Substitutions in an antibody Fv designed against a Fictibacillus anti-sigma factor antagonist

The site studied on the anti-sigma factor antagonist from Fictibacillus posed a problem of mixed chemistry. Its helices displayed hydrophobic side chains beside arginines, while nearby loops carried acidic groups. A binder had to cover nonpolar surface without stranding charges away from water. Every structure and binding outcome described here came from computation, and none from measurement.

Target sequence: MNLQINHHTIEQTHSLKLAGEVDAYTAPKLKEVLVPLTEKEGQEIIIDLSGIEYMDSTGLGIFVGALKSTKANNSSMKLRGMTERVRRIFEITGLTEVMDIENEVKGEAK

Starting Fv: VH: QVQLVQSGAEVKKPGASVKVSCKASGYTFTIYLINWVRQAPGQGLEWMGEIILHSGLTYYDEKFQGRVTMTRDTSISTAYMELSRLRSDDTAVYYCARSTLEDIDSFDYWGQGTTVTVSS VL: DIQMTQSPSFLSASVGDRVTITCRASQSISRVLAWYQQKPEKAPKRLIYKASTLASGVPSRFSGSGSGTEFTLTISSLQPEDFATYYCQQNYFLPATFGQGTKLEIK

The predicted pose of the binder on its target:
Amino acid sequence: MNLQINHHTIEQTHSLKLAGEVDAYTAPKLKEVLVPLTEKEGQEIIIDLSGIEYMDSTGLGIFVGALKSTKANNSSMKLRGMTERVRRIFEITGLTEVMDIENEVKGEAK
Amino acid sequence: QVQLVQSGAEVKKPGASVKVSCKASGYTFTIYLINWVRQAPGQGLEWMGEIILHSGLTYYDEKFQGRVTMTRDTSISTAYMELSRLRSDDTAVYYCARSTLEDIDSFDYWGQGTTVTVSS
Amino acid sequence: DIQMTQSPSFLSASVGDRVTITCRASQSISRVLAWYQQKPEKAPKRLIYKASTLASGVPSRFSGSGSGTEFTLTISSLQPEDFATYYCQQNYFLPATFGQGTKLEIK
């Protein structure tokens, strides 16, 4: 089980590019990078999921928690590049209705 | 205990339609997927499609597109599969099967099956 | 669509034997593979999911392995109740697809 995270920041915009799998074994690595960003005020967090081949309920929980944290701190989180498989998981759980999802960064805050 | 109970056997003529029901008990019906899988006599398993129970969103195998409709009624915990313009090669046992979030890709519980016979 | 090819199609074995059934996917499906057992006139029963996770209530003599395109179901010591037809199934890509089945008979 493997997860690679590439993080870079331009001003108050944080871009995370994920590759591999997000499950119970890799979730701590993702949480360690993502959660501190969500706890800052006025941040935009852009997460590229195009390299994610597998995600389970533990992985989904990380994203739900991060969304809640961004709302509490007047920050935003946007997801892009979902594979058909990852999108299906979000659809089944109803998360496509609550997450800010698109293919490109448009400067939106949610 | 978890149960999926399907409607009884049906005998149909070519050109007719059949609607099979799948009633759930022992769990919250709206959280999961219902899949429909059929098996012709002496043959293997053939996936027909799925329905996401909370939204009603469906995906059908291309070979059934235009002939199959999958629906659900959450108030009575029941999913339905309707197959139209029946042919003799639609003779099969039709199963409903559920998937849960723990593993959306497999079917952890199956109905008992509904035999549909299409003969002239 | 993903083709799932099981080998062998038929298998004859004795109680106590170690039995191995293989399943090959036409392209990588990661570890997203399930195994089912089906007895005559019964609905299928899930044995293994995520390639190697044993389903609740399934005896430990059943095990699964593999990732990518090649997968194996193993019964370490065959019991009389294990005579059945076995199917692999993928749902990494829609539409979901099944292998053609492996019928396991008593020798």

Residues were numbered sequentially along each chain, without an antibody numbering scheme.

The predicted outcome for heavy-chain T100I with light-chain N91D and F93D, compared with the starting design, was a large loss. Of the original residues, only N91 had made a steady contact, a hydrogen bond to target R88. Aspartate might seem a natural partner for arginine, but the mutant could not be placed reliably on the target, and no single substitution could be blamed.

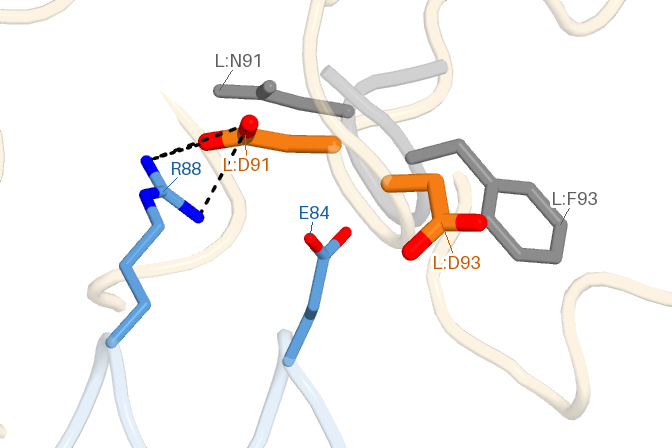
Light-chain N91D and F93D near target E84 and R88, with old side chains in gray, new ones in orange and target residues in blue. Dashes in these pictures mark polar contacts in a single prediction; some don't hold up in repeat predictions, and the text doesn't count them.

After heavy-chain I52L and light-chain V32I and L94F, the binder was expected to have far lower affinity than the starting design. I52 had rested against target E91 and I92, V32 against target Y54, and L94 against target R88. No dependable complex emerged. Since all three positions stayed hydrophobic, altered shape or bulk was the likelier cause.

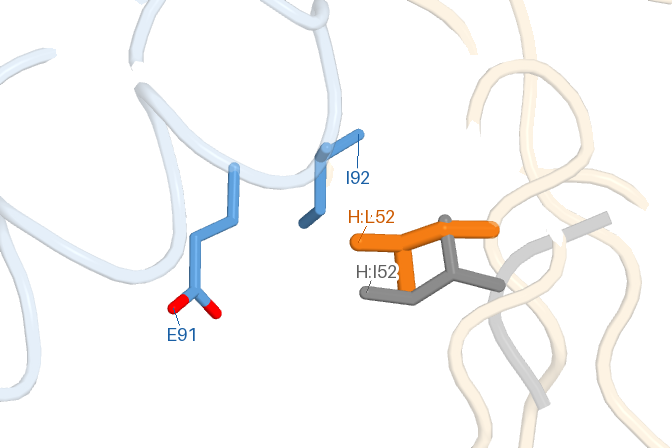
Heavy-chain I52L beside target E91 and I92.

The mutant combining heavy-chain L57K with light-chain R31M and L94E was predicted to be strongly affinity-lowering. R31 had formed salt bridges with target E21 and D23, which methionine could not replace. L94 had lain along target R88, whereas L57 had only grazed target E91. With the binding mode unresolved, these effects could not be separated.

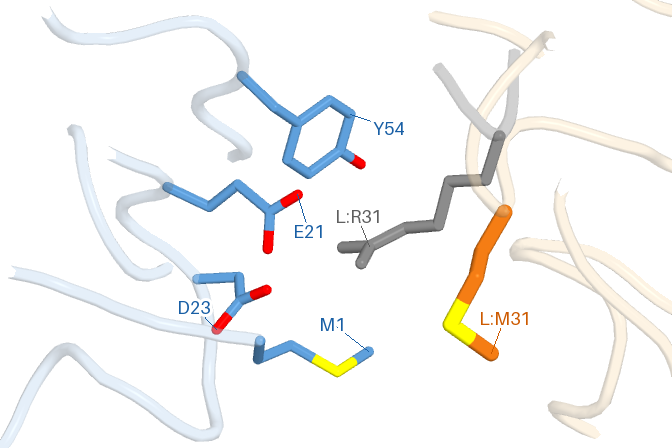
Light-chain R31M with target M1, E21, D23 and Y54.

For light-chain K50F alone, the computed outcome against the starting design was a large loss. The lysine had merely brushed target Y54, yet the mutant had no well-defined placement. Lost charge or added bulk may have mattered, but the contacts did not explain the result.

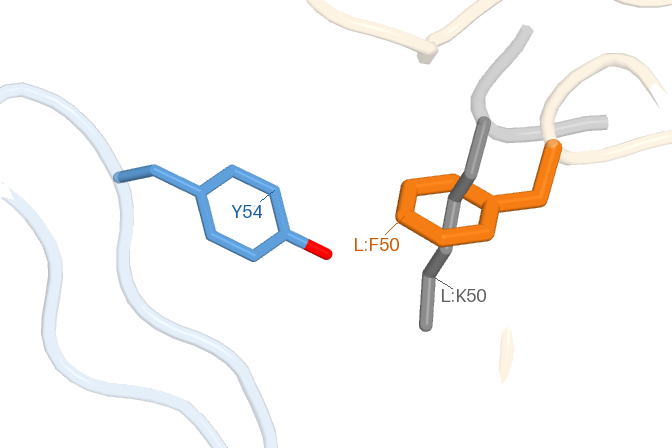
Light-chain K50F next to target Y54.

After heavy-chain D105F, modelled affinity fell far below that of the starting design. This CDR-H3 aspartate had formed salt bridges with target R85 and R88. A phenyl ring could balance neither charge, which plausibly explained why no credible complex was obtained.

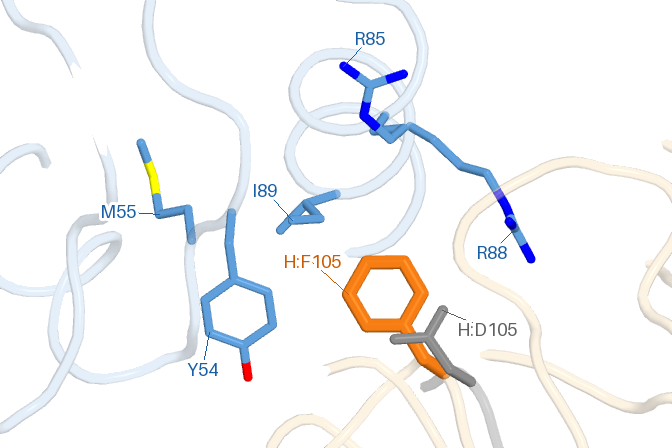
Heavy-chain D105F among target Y54, M55, R85, R88 and I89.

Heavy-chain L33G, L101N and D105E were together predicted to be affinity-lowering. L33 had covered target I92, and L101 had met target S57 and T93. Glycine and asparagine gave up nonpolar surface, while glutamate kept the charge that had faced target R85 and R88 but lengthened its reach. Any of these could have hurt, and the bound geometry remained uncertain.

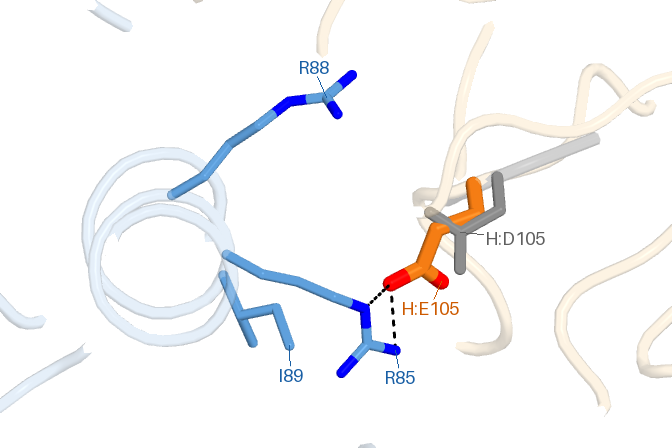
Heavy-chain D105E with target R85, R88 and I89.

The predicted result of heavy-chain L33I with light-chain Y92E and L94Y was a large loss relative to the starting design. Y92 had hydrogen-bonded to the backbone of target E53 and leaned on target R85, while the leucines had contacted target I92 and R88. A carboxylate near target E53 may have been repelled, although no trustworthy structure was available to check this.

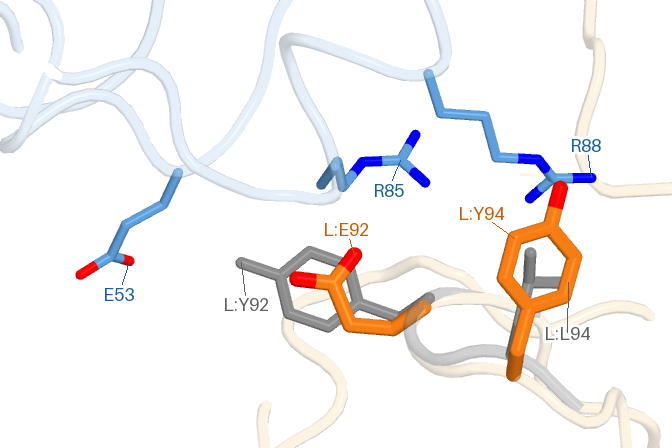
Light-chain Y92E and L94Y, laid onto the earlier design's pose, with target E53, R85 and R88.

With heavy-chain L33S and D105P and light-chain Y92G, the binder was expected to lose much of its starting affinity. The substitutions removed side chains that had engaged target I92, R85, R88 and E53, and the mutant's position could not be established. Proline and glycine may also have reshaped their loops.

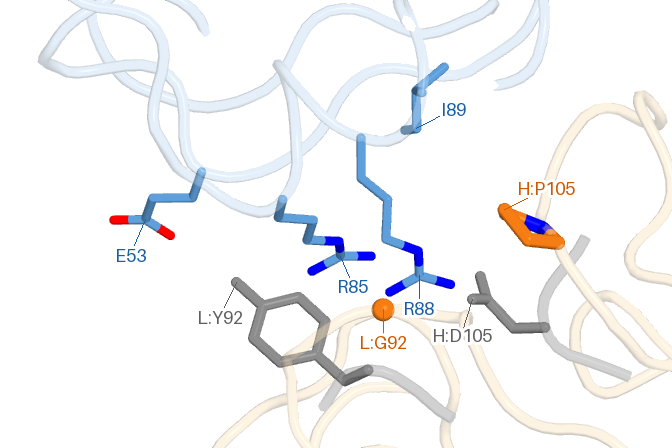
Light-chain Y92G and heavy-chain D105P with target E53, R85, R88 and I89.

Light-chain R31K was predicted to be affinity-preserving. Lysine kept the salt bridge to target D23 and the contact with target Y54, but gave up arginine's interactions with target E21 and M1. A positive charge near the acidic loop thus appeared sufficient. The substitution was not carried forward.

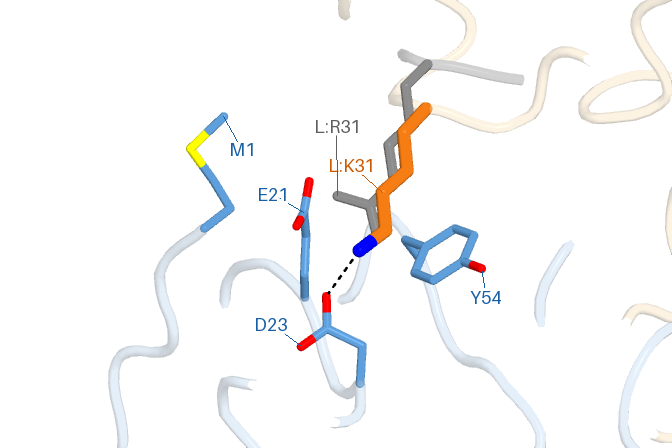
Light-chain R31K with target M1, E21, D23 and Y54.

The computed outcome for heavy-chain I34M with light-chain F93L and L94K, again measured in the model against the starting design, was a loss. Neither I34 nor F93 had touched the target consistently, whereas L94 had rested on target R88. Lysine there could have repelled the arginine, but the combined changes and an ill-defined complex left this an inference.

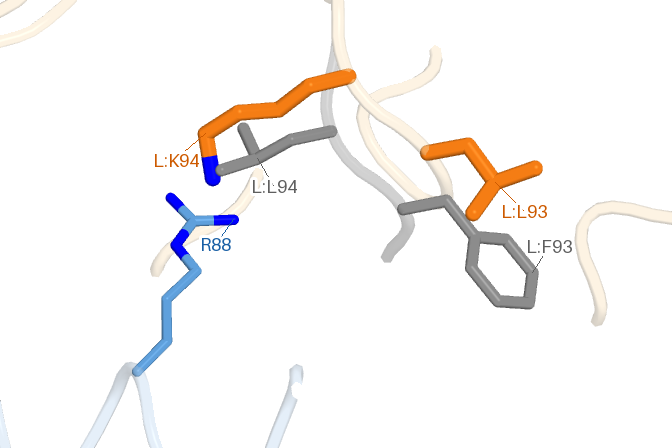
Light-chain L94K and F93L near target R88.

After heavy-chain D105S, predicted affinity was far below the starting level. Serine, although small and polar, could not form the salt bridges to target R85 and R88, and no reliable arrangement was found. Because small and large neutral residues fared alike, the missing charge was a likelier cause than crowding.

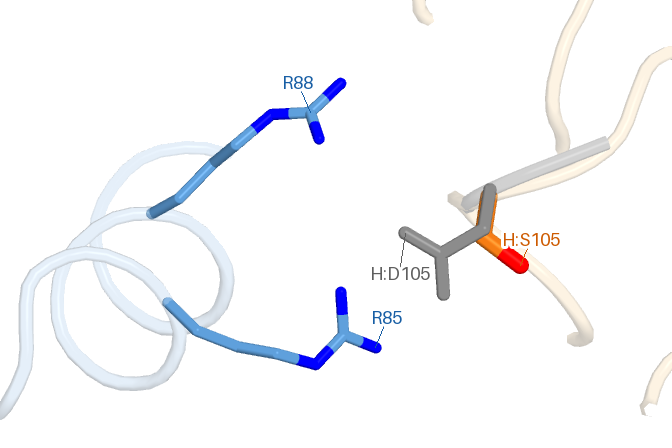
Heavy-chain D105S, laid onto the earlier design's pose, with target R85 and R88.

Heavy-chain H54E was computed to be affinity-preserving. Histidine had hydrogen-bonded to the backbone of target E91 and touched target G94, while glutamate made no persistent contact. Those interactions therefore seemed to contribute little, and the starting Fv remained the best design so far.

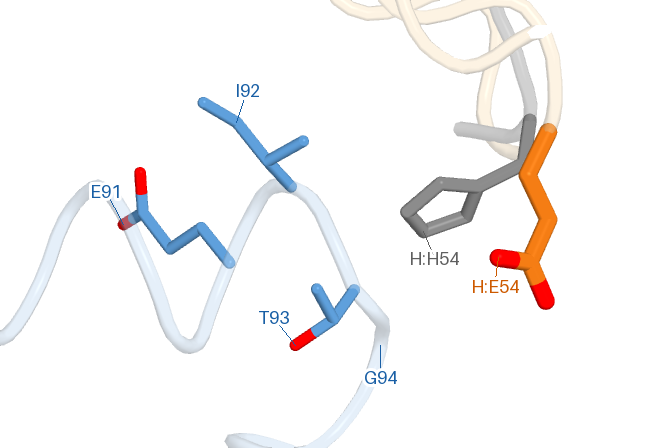
Heavy-chain H54E beside target E91, I92, T93 and G94.

The predicted outcome for heavy-chain Y32L, compared with the best design so far, was a gain. Tyrosine had made no lasting contact, but leucine settled against target I92. The smaller, branched side chain probably helped shield this hydrophobic residue from water. Y32L was carried forward.

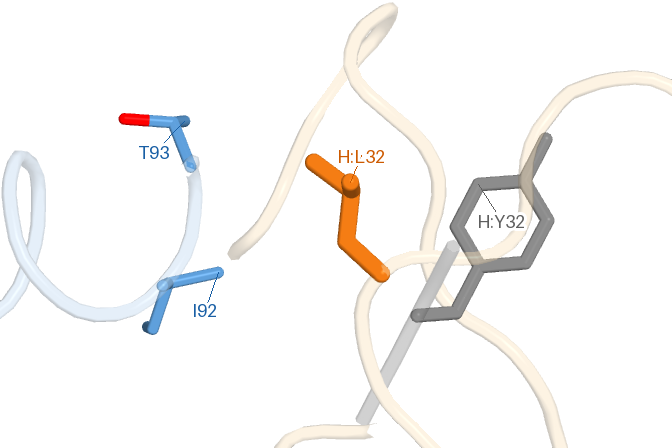
Heavy-chain Y32L with target I92 and T93.

After heavy-chain L101Y and I104F and light-chain S30Y were added, modelled affinity rose above that of the Y32L design. In that design, L101 had touched only target S57. Y101 made a backbone hydrogen bond to it and also reached target L60 and T93. F104 kept isoleucine's contacts with target I89 and I92 and extended to target S57 and T93. Light-chain Y30 lay against target E21, E53 and Y54, where serine had scarcely made contact, and heavy-chain H54 gained a hydrogen bond to the backbone of target I92. The aromatic rings presumably filled the interface more completely, although none could be credited alone. All three were retained.

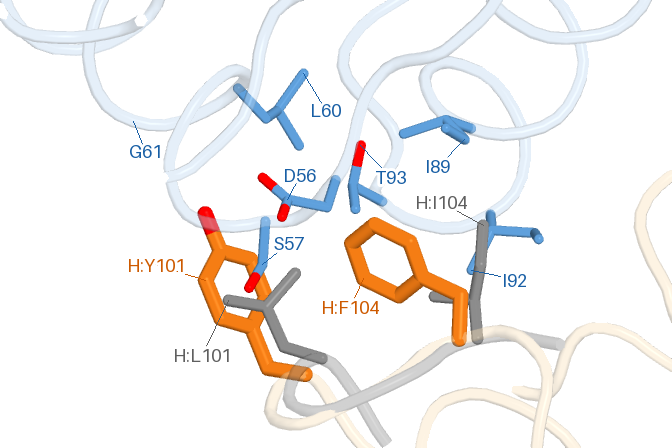
Heavy-chain I104F and L101Y with target residues including S57, L60, I89, I92 and T93.

The mutant adding heavy-chain E50Y and light-chain F93L and L94N was predicted to be affinity-enhancing relative to the best design so far. Y50 surrendered a salt bridge to target R88 and only skimmed that residue and target I92. However, L93 met target E84 and R85, which phenylalanine had not steadily done, and N94 replaced leucine's contact with target R88 by a hydrogen bond. Light-chain N91 regained its hydrogen bond to target R88, and light-chain Y92 added a backbone hydrogen bond to target R85. Meanwhile, heavy-chain H54 lost its bond to the backbone of target E91, and light-chain K50 lost a salt bridge it had acquired with target D56. A better fit of CDR-L3 around the arginines may have outweighed these losses. All three substitutions were kept.

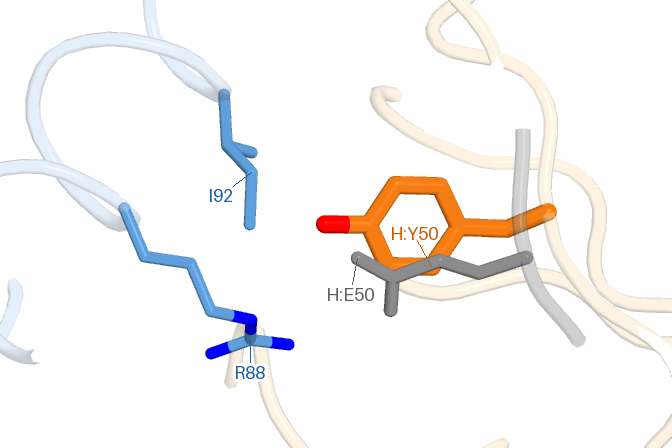
Heavy-chain E50Y near target R88 and I92.

For light-chain Y92V, the computed outcome against the best design so far was a loss. Valine retained the backbone hydrogen bond to target R85, but lost tyrosine's hydrogen bond to the backbone of target E53 and its packing against both residues. The ring and hydroxyl thus appeared useful, and tyrosine was kept.

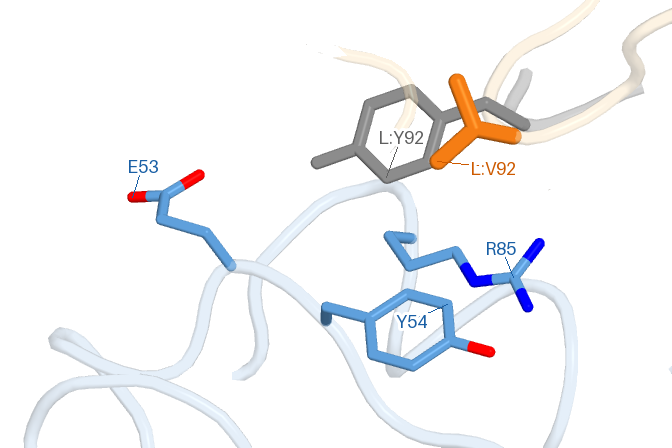
Light-chain Y92V with target E53, Y54 and R85.

The best design overall carried heavy-chain Y32L, E50Y, L101Y and I104F and light-chain S30Y, F93L and L94N. It was predicted to bind far better than the starting Fv, and its interface was modelled with confidence.

Final Fv: VH: QVQLVQSGAEVKKPGASVKVSCKASGYTFTILLINWVRQAPGQGLEWMGYIILHSGLTYYDEKFQGRVTMTRDTSISTAYMELSRLRSDDTAVYYCARSTYEDFDSFDYWGQGTTVTVSS VL: DIQMTQSPSFLSASVGDRVTITCRASQSIYRVLAWYQQKPEKAPKRLIYKASTLASGVPSRFSGSGSGTEFTLTISSLQPEDFATYYCQQNYLNPATFGQGTKLEIK

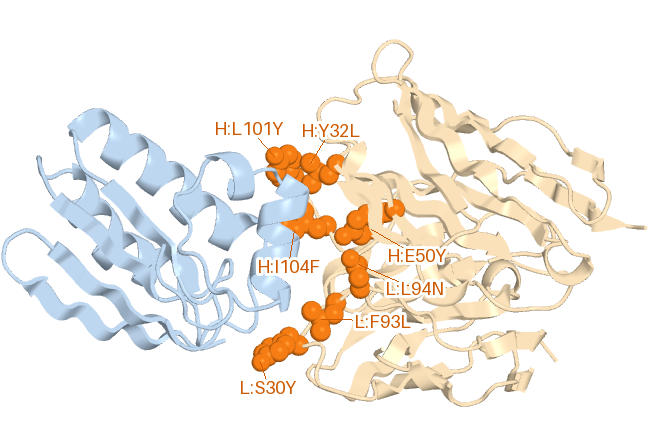
The final complex, with the target in pale blue, the binder in pale orange and side chains differing from the start as orange spheres.

Taken together, the predictions favored an aspartate at heavy-chain 105 to pair with target R85 and R88, supported by hydrogen bonds from light-chain N91 and N94 and by packing from light-chain L93. Over the target surface formed by S57, L60, I89, I92 and T93, they favored aliphatic residues at heavy-chain 32, 33 and 52 and aromatic ones at 101 and 104. The target's acidic loops were best matched by arginine or lysine at light-chain 31 and tyrosines at light-chain 30 and 92. Many of these preferences rested on grouped substitutions, as did the apparent cost of a charged or aromatic residue at light-chain 94. Heavy-chain 54 tolerated glutamate. The changes that the predictions most directly disfavored were neutralizing heavy-chain D105, replacing light-chain K50 with phenylalanine and shortening light-chain Y92 to valine.